# Side-chain swaps in an antibody Fv against a putative Fis-like DNA-binding protein

The target is a putative Fis-like DNA-binding protein: MNRRIRLNGSNEIGRSVEKSLDEYFRKLDGEPAHNVYEMVIGHVERALLSSIMERAGHNQTHAADMLGMNRNTLRAKLVKYKLA

The starting Fv, numbered sequentially along each chain, is: VH: EVQLVESGGGLVQPGGSLRLSCAASGFVFSIFLMNWVRQAPGKGLEWVGEIFGSVDGGTTHYAESVKGRFTISRDDSKNSLYLQMNSLKTEDTAVYYCARAPLPWATDPDDPYTKMPWGQGTTVTVSS VL: DIVMTQTPLSLSVTPGQPASISCKSSQSWDDEIAALILNWVLQKPGQSPQRLIYEVSKRDSGVPDRFSGSGSGTDFTLKISRVEAEDVGVYYCMQSRLTSTFGQGTKLEIK

The two are predicted to dock like this:
């Protein structure tokens, strides 16, 4: 009997990733998968940065402090994701 | 292979409405930001607007010249992008293209997700 | 919004000779930001647009190495080291920070 390893309990972030991957692979419809790692990390990172920027009142210095991230690194990521 | 095919163009009177479609295939449509770009006869390219993938709630942005008159939407179950054009003006006469934005984290030119494919365009003529 | 200004608007070049197209933005960007947003697009006669250069200087797949991009701050340049007949068309610079804007286009013709 084969048994899938599933994220269990209170790991809501992990379950959301699993669900998104299930949908992605279903929608591939016979096409090769591309850049799955960067796709997942990119979408999660965009959501994280968007949420923290809102909580910081769109103050990049405050958001960088909350994220534990260098301010210049945050600035580049915000441009990359079209958030600033 | 990636394909984007626009349709729904035609002749319409000023003040009228028209809905354009862009059918996508050969990639996972739901994760990509999509653009509408237009080109008036004998003129350059003009960005019309964009719609984000469903992971970002399908957020839209528009050029000032069309804001309030045009609405971009998507239907991921049909791999389709739409442009609803209302209150059309003669200056909206153009070929309308859909284009897929590259993924923001894709930088390798050999990665298919770094590419920016365009459709062939559909013509809208706004004239009395 | 951000205005992209191209010069020249028209260029007639003898085959084998170089060509240079300038694009000036109304907003200054440091190199890190410019590398995220600055592209060049070519529209050949009767065809849809196609991207040539992204990240200021990176050639898209299949673009010949006679095309090069450079620039910083407000000033960006597309160069063709030796123009060939297949290079005819209209060249646009494009920025894609929050909204996207194109330059006016530069029409390249063969003399």
């Amino acid at each position: 009997m084969n048994r899938r390893i599933r994220l269990n309990g209170s790991n809501e972030i992990g379950r959301s990733v699993e669900k998104s991957l299930d949908e992605y692979f279903r929608k591939l419809d016979g096409e090769p998968a591309h850049n799955v790692y960067e796709m997942v990390i990119g979408h999660v990172e965009r959501a994280l940065l968007s949420s923290i920027m809102e909580r910081a009142g769109h103050n990049q210095t405050h958001a960088a402090d909350m994220l534990g991230m260098n301010r210049n690194t945050l600035r580049a990521k915000l441009v990359k994701y079209k958030l600033a | 292979e990636v394909q984007l095919v626009e349709s729904g163009g035609g002749l319409v009177q000023p003040g009228g409405s028209l809905r354009l479609s862009c059918a996508a295939s050969g990639f996972v449509f739901s994760i990509f930001l999509m653009n509408w770009v237009r080109q008036a006869p004998g003129k350059g390219l003009e960005w019309v607007g964009e719609i984000f993938g469903s992971v970002d709630g399908g957020t839209t942005h528009y050029a000032e010249s069309v804001k309030g008159r045009f609405t971009i939407s998507r239907d991921d179950s049909k791999n389709s992008l739409y442009l609803q054009m209302n209150s059309l003006k003669t200056e909206d006469t153009a070929v309308y293209y859909c284009a897929r934005a590259p993924l923001p984290w894709a930088t390798d030119p050999d990665d298919p997700y770094t590419k920016m494919p365009w459709g062939q365009g559909t013509t809208v003529t706004v004239s009395s | 919004d951000i205005v992209m200004t191209q010069t020249p608007l028209s260029l007639s070049v003898t085959p084998g000779q170089p060509a240079s197209i300038s694009c000036k933005s109304s907003q200054s960007w440091d190199d890190e930001i410019a590398a995220l947003i600055l592209n060049w697009v070519l529209q050949k006669p009767g065809q849809s647009p196609q991207r040539l250069i992204y990240e200021v200087s990176k050639r898209d797949s299949g673009v010949p190495d006679r095309f090069s991009g450079s620039g910083s701050g407000t000033d960006f340049t597309l160069k063709i080291s030796r123009v060939e007949a297949e290079d005819v068309g209209v060249y646009y610079c494009m920025q894609s920070r929050l909204t996207s804007t194109f330059g006016q286009g530069t029409k390249l013709e063969i003399k």

Every structure and outcome here reflects a computed view of the interface, and none is a laboratory measurement.

## The heavy-chain loops CDR-H1 and CDR-H3

Round 1 pairs H:p.Ser30Asp with H:p.Ile31Tyr (H: and L: mark the binder's heavy and light chains, and target residues have no prefix). With both in place, the target is predicted to be engaged better than by the starting design. H:Ser30 offers Lys27 a hydrogen bond, whereas H:Asp30 lies against it and forms a salt bridge. H:Ile31 rests only on Met39, while the larger H:Tyr31 spans Tyr24, Met39 and His43 and hydrogen-bonds to His43 through its backbone. Charge pairing and broader coverage may both help, but their shares cannot be separated. The pair is carried forward as the running best.

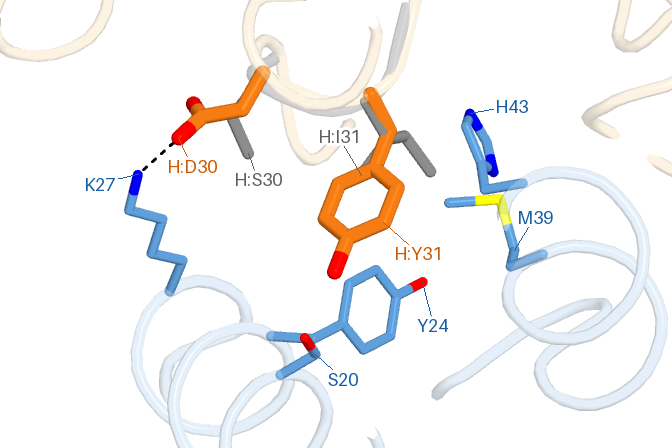
H:p.Ser30Asp and H:p.Ile31Tyr beside Tyr24, Lys27, Met39 and His43, with old side chains gray, new ones orange and target residues blue. These views use one predicted model apiece and draw its polar contacts as dashes; only those that persist from model to model count as bonds in the text.

In round 2, the H:p.Trp105Arg variant looks like a better predicted binder than the running best. In CDR-H3, H:Trp105 contacts Glu38, Gly42, His43 and Tyr81 and hydrogen-bonds to the Glu38 backbone. Arginine keeps much of that packing, trades His43 for Ile41, and forms salt bridges with Glu38 and Glu45. Pairing with these acids probably outweighs any repulsion from nearby Lys77 and Lys80. The swap is kept.

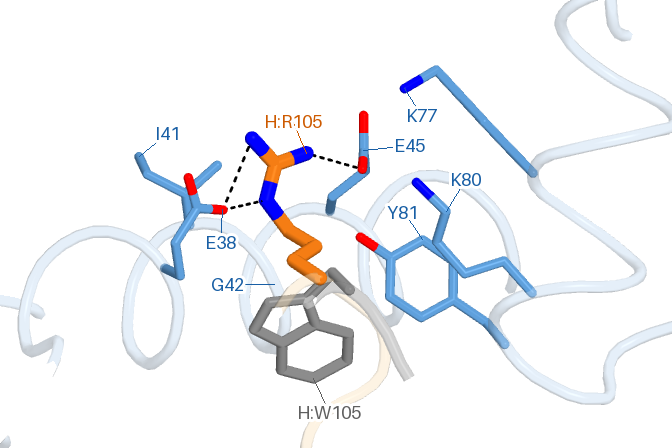
H:p.Trp105Arg among Glu38, Ile41, Glu45, Lys77, Lys80 and Tyr81.

Round 3 combines H:p.Tyr31Thr and H:p.Pro104Trp, and what they produce is weaker predicted binding. The short threonine only grazes Met39 and His43 and no longer reaches Tyr24. H:Trp104 keeps the proline's contacts with Lys80 and Tyr81 and adds Arg46 and Lys82. The lost tyrosine packing is a plausible cost, though removing a proline could also unsettle CDR-H3. Neither swap is retained.

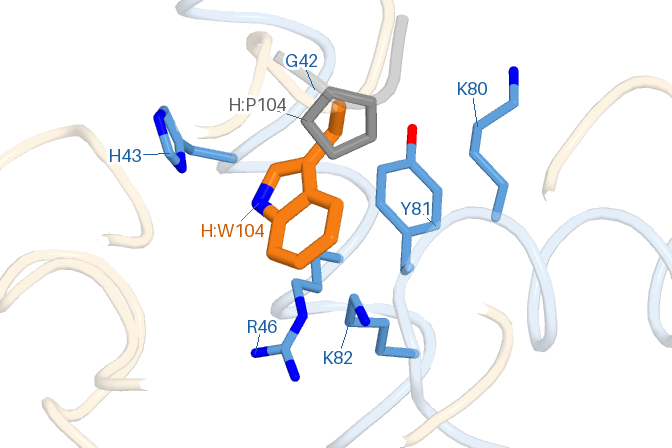
H:p.Pro104Trp with Arg46, Lys80, Tyr81 and Lys82.

In round 4, the expectation is that H:p.Ala106Gly weakens binding. Neither residue has much direct contact: alanine brushes Asn35, and glycine brushes Glu38. Next door, however, H:Arg105 loses its salt bridge with Glu38. Glycine allows more backbone freedom, so the alanine may serve to hold the arginine in position. H:Ala106 stays.

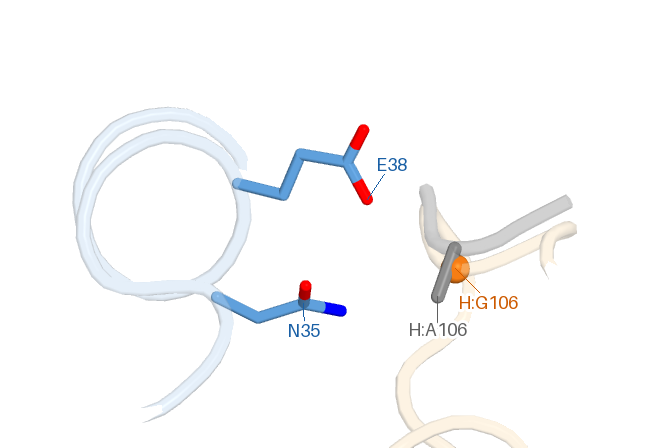
H:p.Ala106Gly near Asn35 and Glu38.

## The target's C-terminal stretch and the Tyr24 patch

With L:p.Leu98Asp in place in round 5, the modelled target is engaged worse than by the running best. In CDR-L3, L:Leu98 lies against Lys82 and Ala84, and its backbone hydrogen-bonds to Lys82. Aspartate hardly reaches either residue and forms no salt bridge with the lysine. Neighbouring L:Arg97 also loses its hydrogen bond to the Ala84 backbone. The site appears to reward nonpolar packing over a possible charge partner, and the leucine remains.

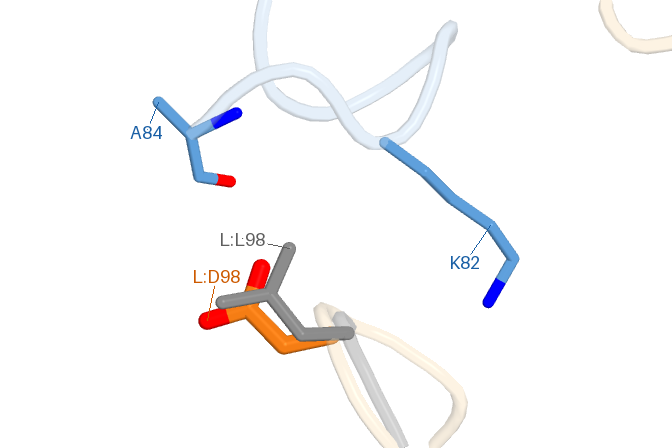
L:p.Leu98Asp beside Lys82 and Ala84.

The H:p.Val28Trp variant of round 6 looks, in prediction, like a far worse binder than the running best. In CDR-H1, H:Val28 nestles among Tyr24, Lys27 and Leu28. Tryptophan keeps Tyr24 but leaves Lys27 and Leu28 for Met39. Tyr24 also loses its packing with H:Tyr31 and its hydrogen bond with H:Tyr113. The indole seems too bulky for this niche and probably disturbs its neighbours, so the swap is dropped.

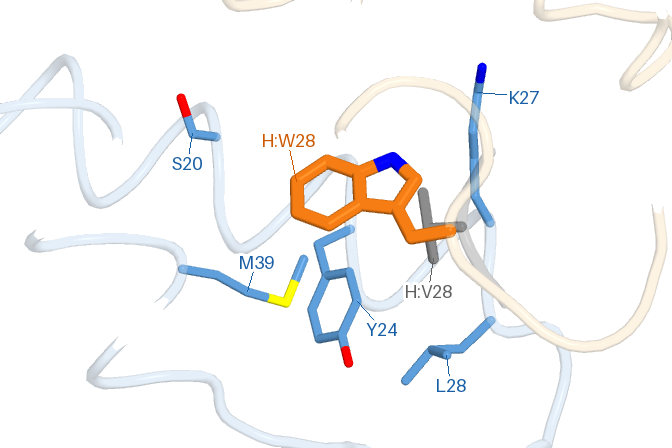
H:p.Val28Trp with Tyr24, Lys27, Leu28 and Met39.

What L:p.Asp30Arg produces in round 7 is essentially unaltered predicted binding. In CDR-L1, the aspartate's salt bridge with Arg75 gives way to positive charges side by side, and L:Glu32 loses contact with Ala76. These changes look unfavorable and do not explain the neutral result, although water can screen charges at an exposed site. The running best keeps L:Asp30.

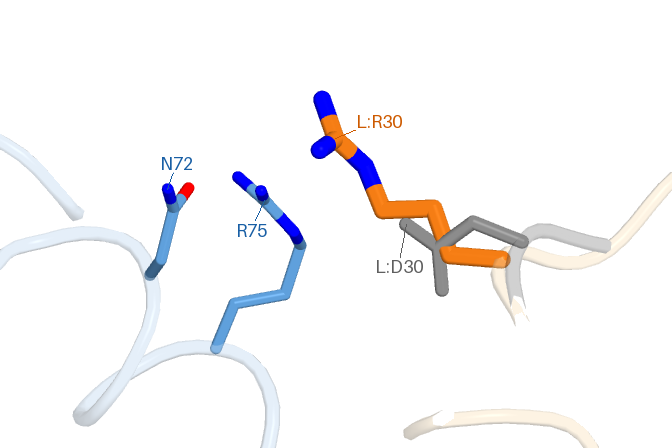
L:p.Asp30Arg near Asn72 and Arg75.

## The His34 loop and the surrounding helices

In round 8, H:p.Tyr113His is expected to strengthen binding. In CDR-H3, H:Tyr113 hydrogen-bonds to Tyr24 and leans on His34. Histidine instead hydrogen-bonds to the His34 backbone and settles against Met39. A smaller polar ring may fit better beside this target loop, where backbone groups are available as partners. The swap joins the running best.

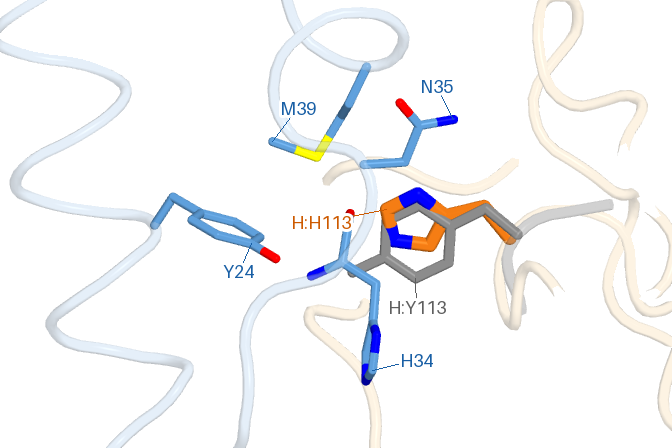
H:p.Tyr113His with Tyr24, His34, Asn35 and Met39.

With H:p.Val55Tyr and H:p.Pro104Leu in place in round 9, predicted engagement of the target is far worse than with the running best. In CDR-H2, H:Val55 rests on His43, whereas the tyrosine meets Ser20 instead. H:Leu104 keeps the proline's contact with Tyr81 but exchanges Lys80 for Lys82. Elsewhere, H:His113 parts from Met39, and a new hydrogen bond from H:Arg105 to Tyr81 evidently does not compensate. Either added bulk at H:55 or lost rigidity at H:104 could be responsible, and both swaps are discarded.

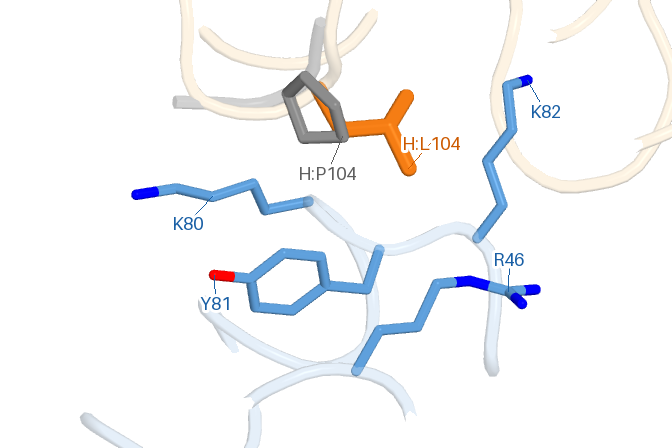
H:p.Pro104Leu beside Arg46, Lys80, Tyr81 and Lys82.

In round 10, the modelled L:p.Ile37Leu variant looks like neither a better nor a worse binder than the running best. Isoleucine only skims Val79, while leucine, which branches farther from the backbone, makes fuller contact. Meanwhile, the backbones of L:Ser96 and L:Leu98 lose their hydrogen bonds to Lys82. The gain and losses may cancel, or each may matter little. L:Ile37 is retained.

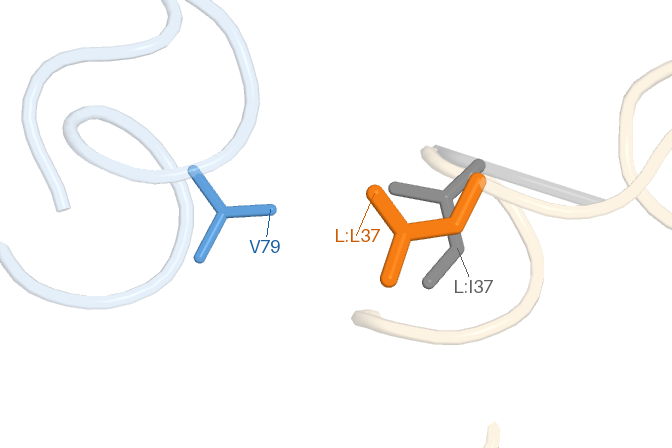
L:p.Ile37Leu next to Val79.

Round 11 tests H:p.Val28Tyr, which produces weaker computed binding. Tyrosine keeps the valine's contacts with Tyr24 and Lys27 but misses Leu28. H:Tyr31 again separates from Tyr24, and H:His113 loses its hydrogen bond to the His34 backbone. Together with round 6, this suggests that an aromatic ring here disrupts an arrangement that a compact side chain supports. H:Val28 stays.

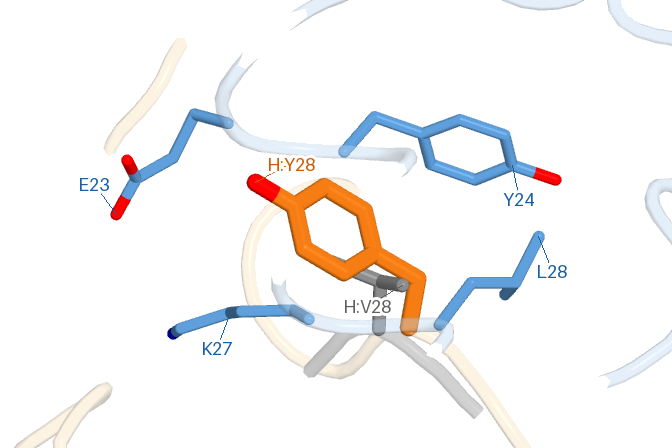
H:p.Val28Tyr among Glu23, Tyr24, Lys27 and Leu28.

In round 12, the prediction is that H:p.Pro112Leu weakens binding. Proline and leucine both sit against His34, so the contacts do not account for the difference. One possibility is that the proline ring restrains the backbone just ahead of H:His113 in a way leucine cannot. The swap is not kept.

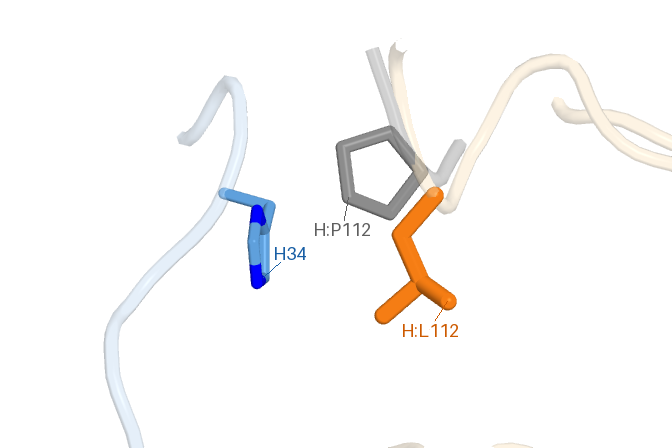
H:p.Pro112Leu beside His34.

With H:p.Tyr31Glu in place in round 13, the target is predicted to be engaged far worse than by the running best. Glutamate still touches Tyr24 and Met39, but both the packing and the backbone hydrogen bond with His43 disappear. Packing is also lost between H:Asp30 and Lys27, H:Arg105 and Tyr81, and H:His113 and Met39. A carboxylate is probably a poor substitute for a broad ring on this largely nonpolar patch. H:Tyr31 is retained.

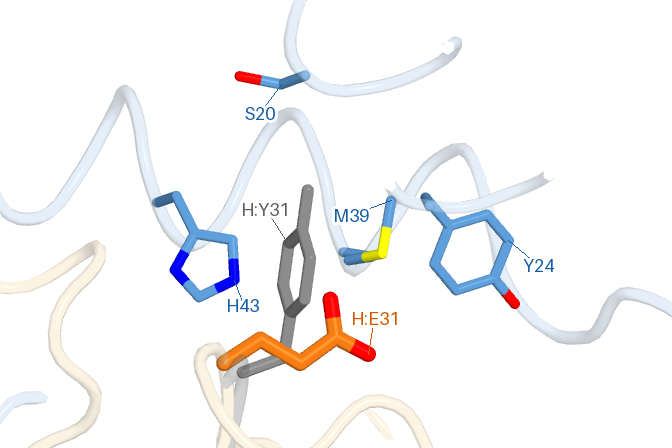
H:p.Tyr31Glu with Ser20, Tyr24, Met39 and His43.

## CDR-H3 and the light-chain loops

The round 14 variant, carrying H:p.Pro112Thr and L:p.Ser96Trp, looks like a worse predicted binder than the running best. Threonine preserves the proline's contact with His34. L:Trp96 lies against Lys82, but the backbone hydrogen bonds that L:Ser96 and L:Leu98 make to that lysine are gone. The same bonds vanish without a net penalty in round 10, so the missing proline or the bulky tryptophan may matter more. Their effects are not separated here, and neither swap is kept.

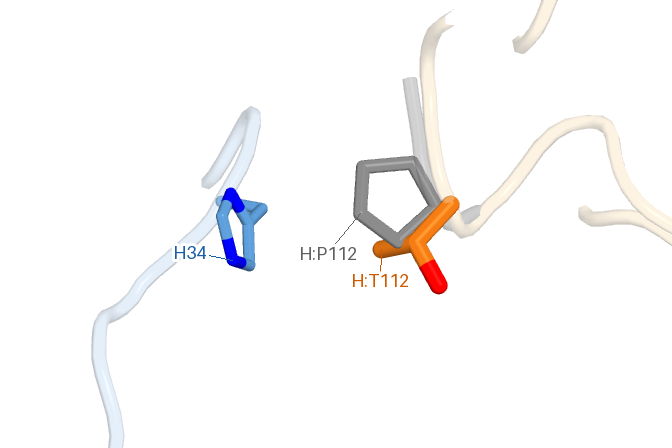
H:p.Pro112Thr beside His34.

Round 15 brings together H:p.His113Leu and L:p.Ile33Tyr, and what they produce is weaker modelled binding. H:Leu113 touches His34, but its side chain cannot form the histidine's hydrogen bond, and it loses Met39. L:Tyr33 keeps the isoleucine's contacts with Arg75 and Val79 and adds Ala76. The visible losses lie at H:113, although a cost from the larger tyrosine cannot be excluded. Both swaps are dropped.

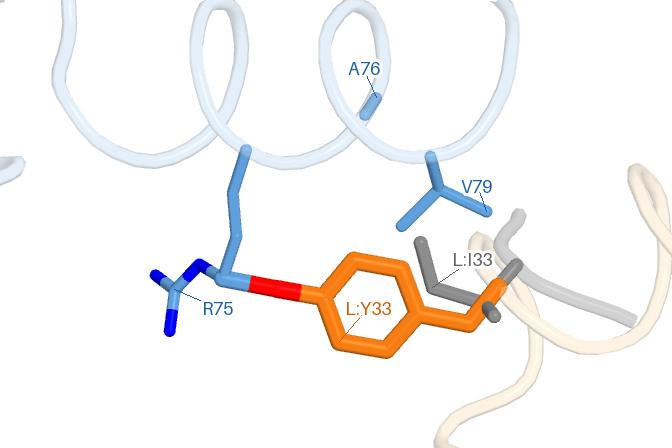
L:p.Ile33Tyr with Arg75, Ala76 and Val79.

## The whole interface

The overall best design is that of round 8, carrying H:p.Ser30Asp, H:p.Ile31Tyr, H:p.Trp105Arg and H:p.Tyr113His. It is predicted to bind far better than the starting Fv, and its interface is modelled with confidence.

Its sequence is: VH: EVQLVESGGGLVQPGGSLRLSCAASGFVFDYFLMNWVRQAPGKGLEWVGEIFGSVDGGTTHYAESVKGRFTISRDDSKNSLYLQMNSLKTEDTAVYYCARAPLPRATDPDDPHTKMPWGQGTTVTVSS VL: DIVMTQTPLSLSVTPGQPASISCKSSQSWDDEIAALILNWVLQKPGQSPQRLIYEVSKRDSGVPDRFSGSGSGTDFTLKISRVEAEDVGVYYCMQSRLTSTFGQGTKLEIK

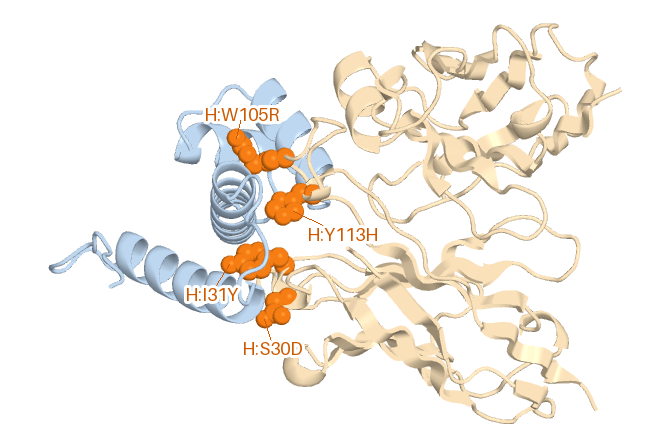
The whole final complex, with the target pale blue, the binder pale orange and the side chains that differ from the start as orange spheres.

On the surface formed by Tyr24, Lys27, Leu28, Met39 and His43, the predictions favor a compact valine at H:28 and an aromatic tyrosine at H:31. An aspartate at H:30 complements Lys27, though its benefit is never tested alone. In CDR-H3 they favor arginine at H:105 to pair with Glu38 and Glu45, and histidine at H:113 to reach the His34 backbone and Met39. H:Ala106, H:Pro112 and, less certainly, H:Pro104 appear worth keeping, perhaps for loop shape. On the light chain, they favor nonpolar leucine at L:98 against Lys82 and Ala84, while tolerating a charge reversal at L:30 and a conservative swap at L:37.

The predictions argue against large rings at H:28, acids at H:31 or L:98, glycine at H:106 and replacement of the prolines at H:104 and H:112. Overall, they favor side chains that match the local size and charge of the target while leaving the main neighbouring contacts in place.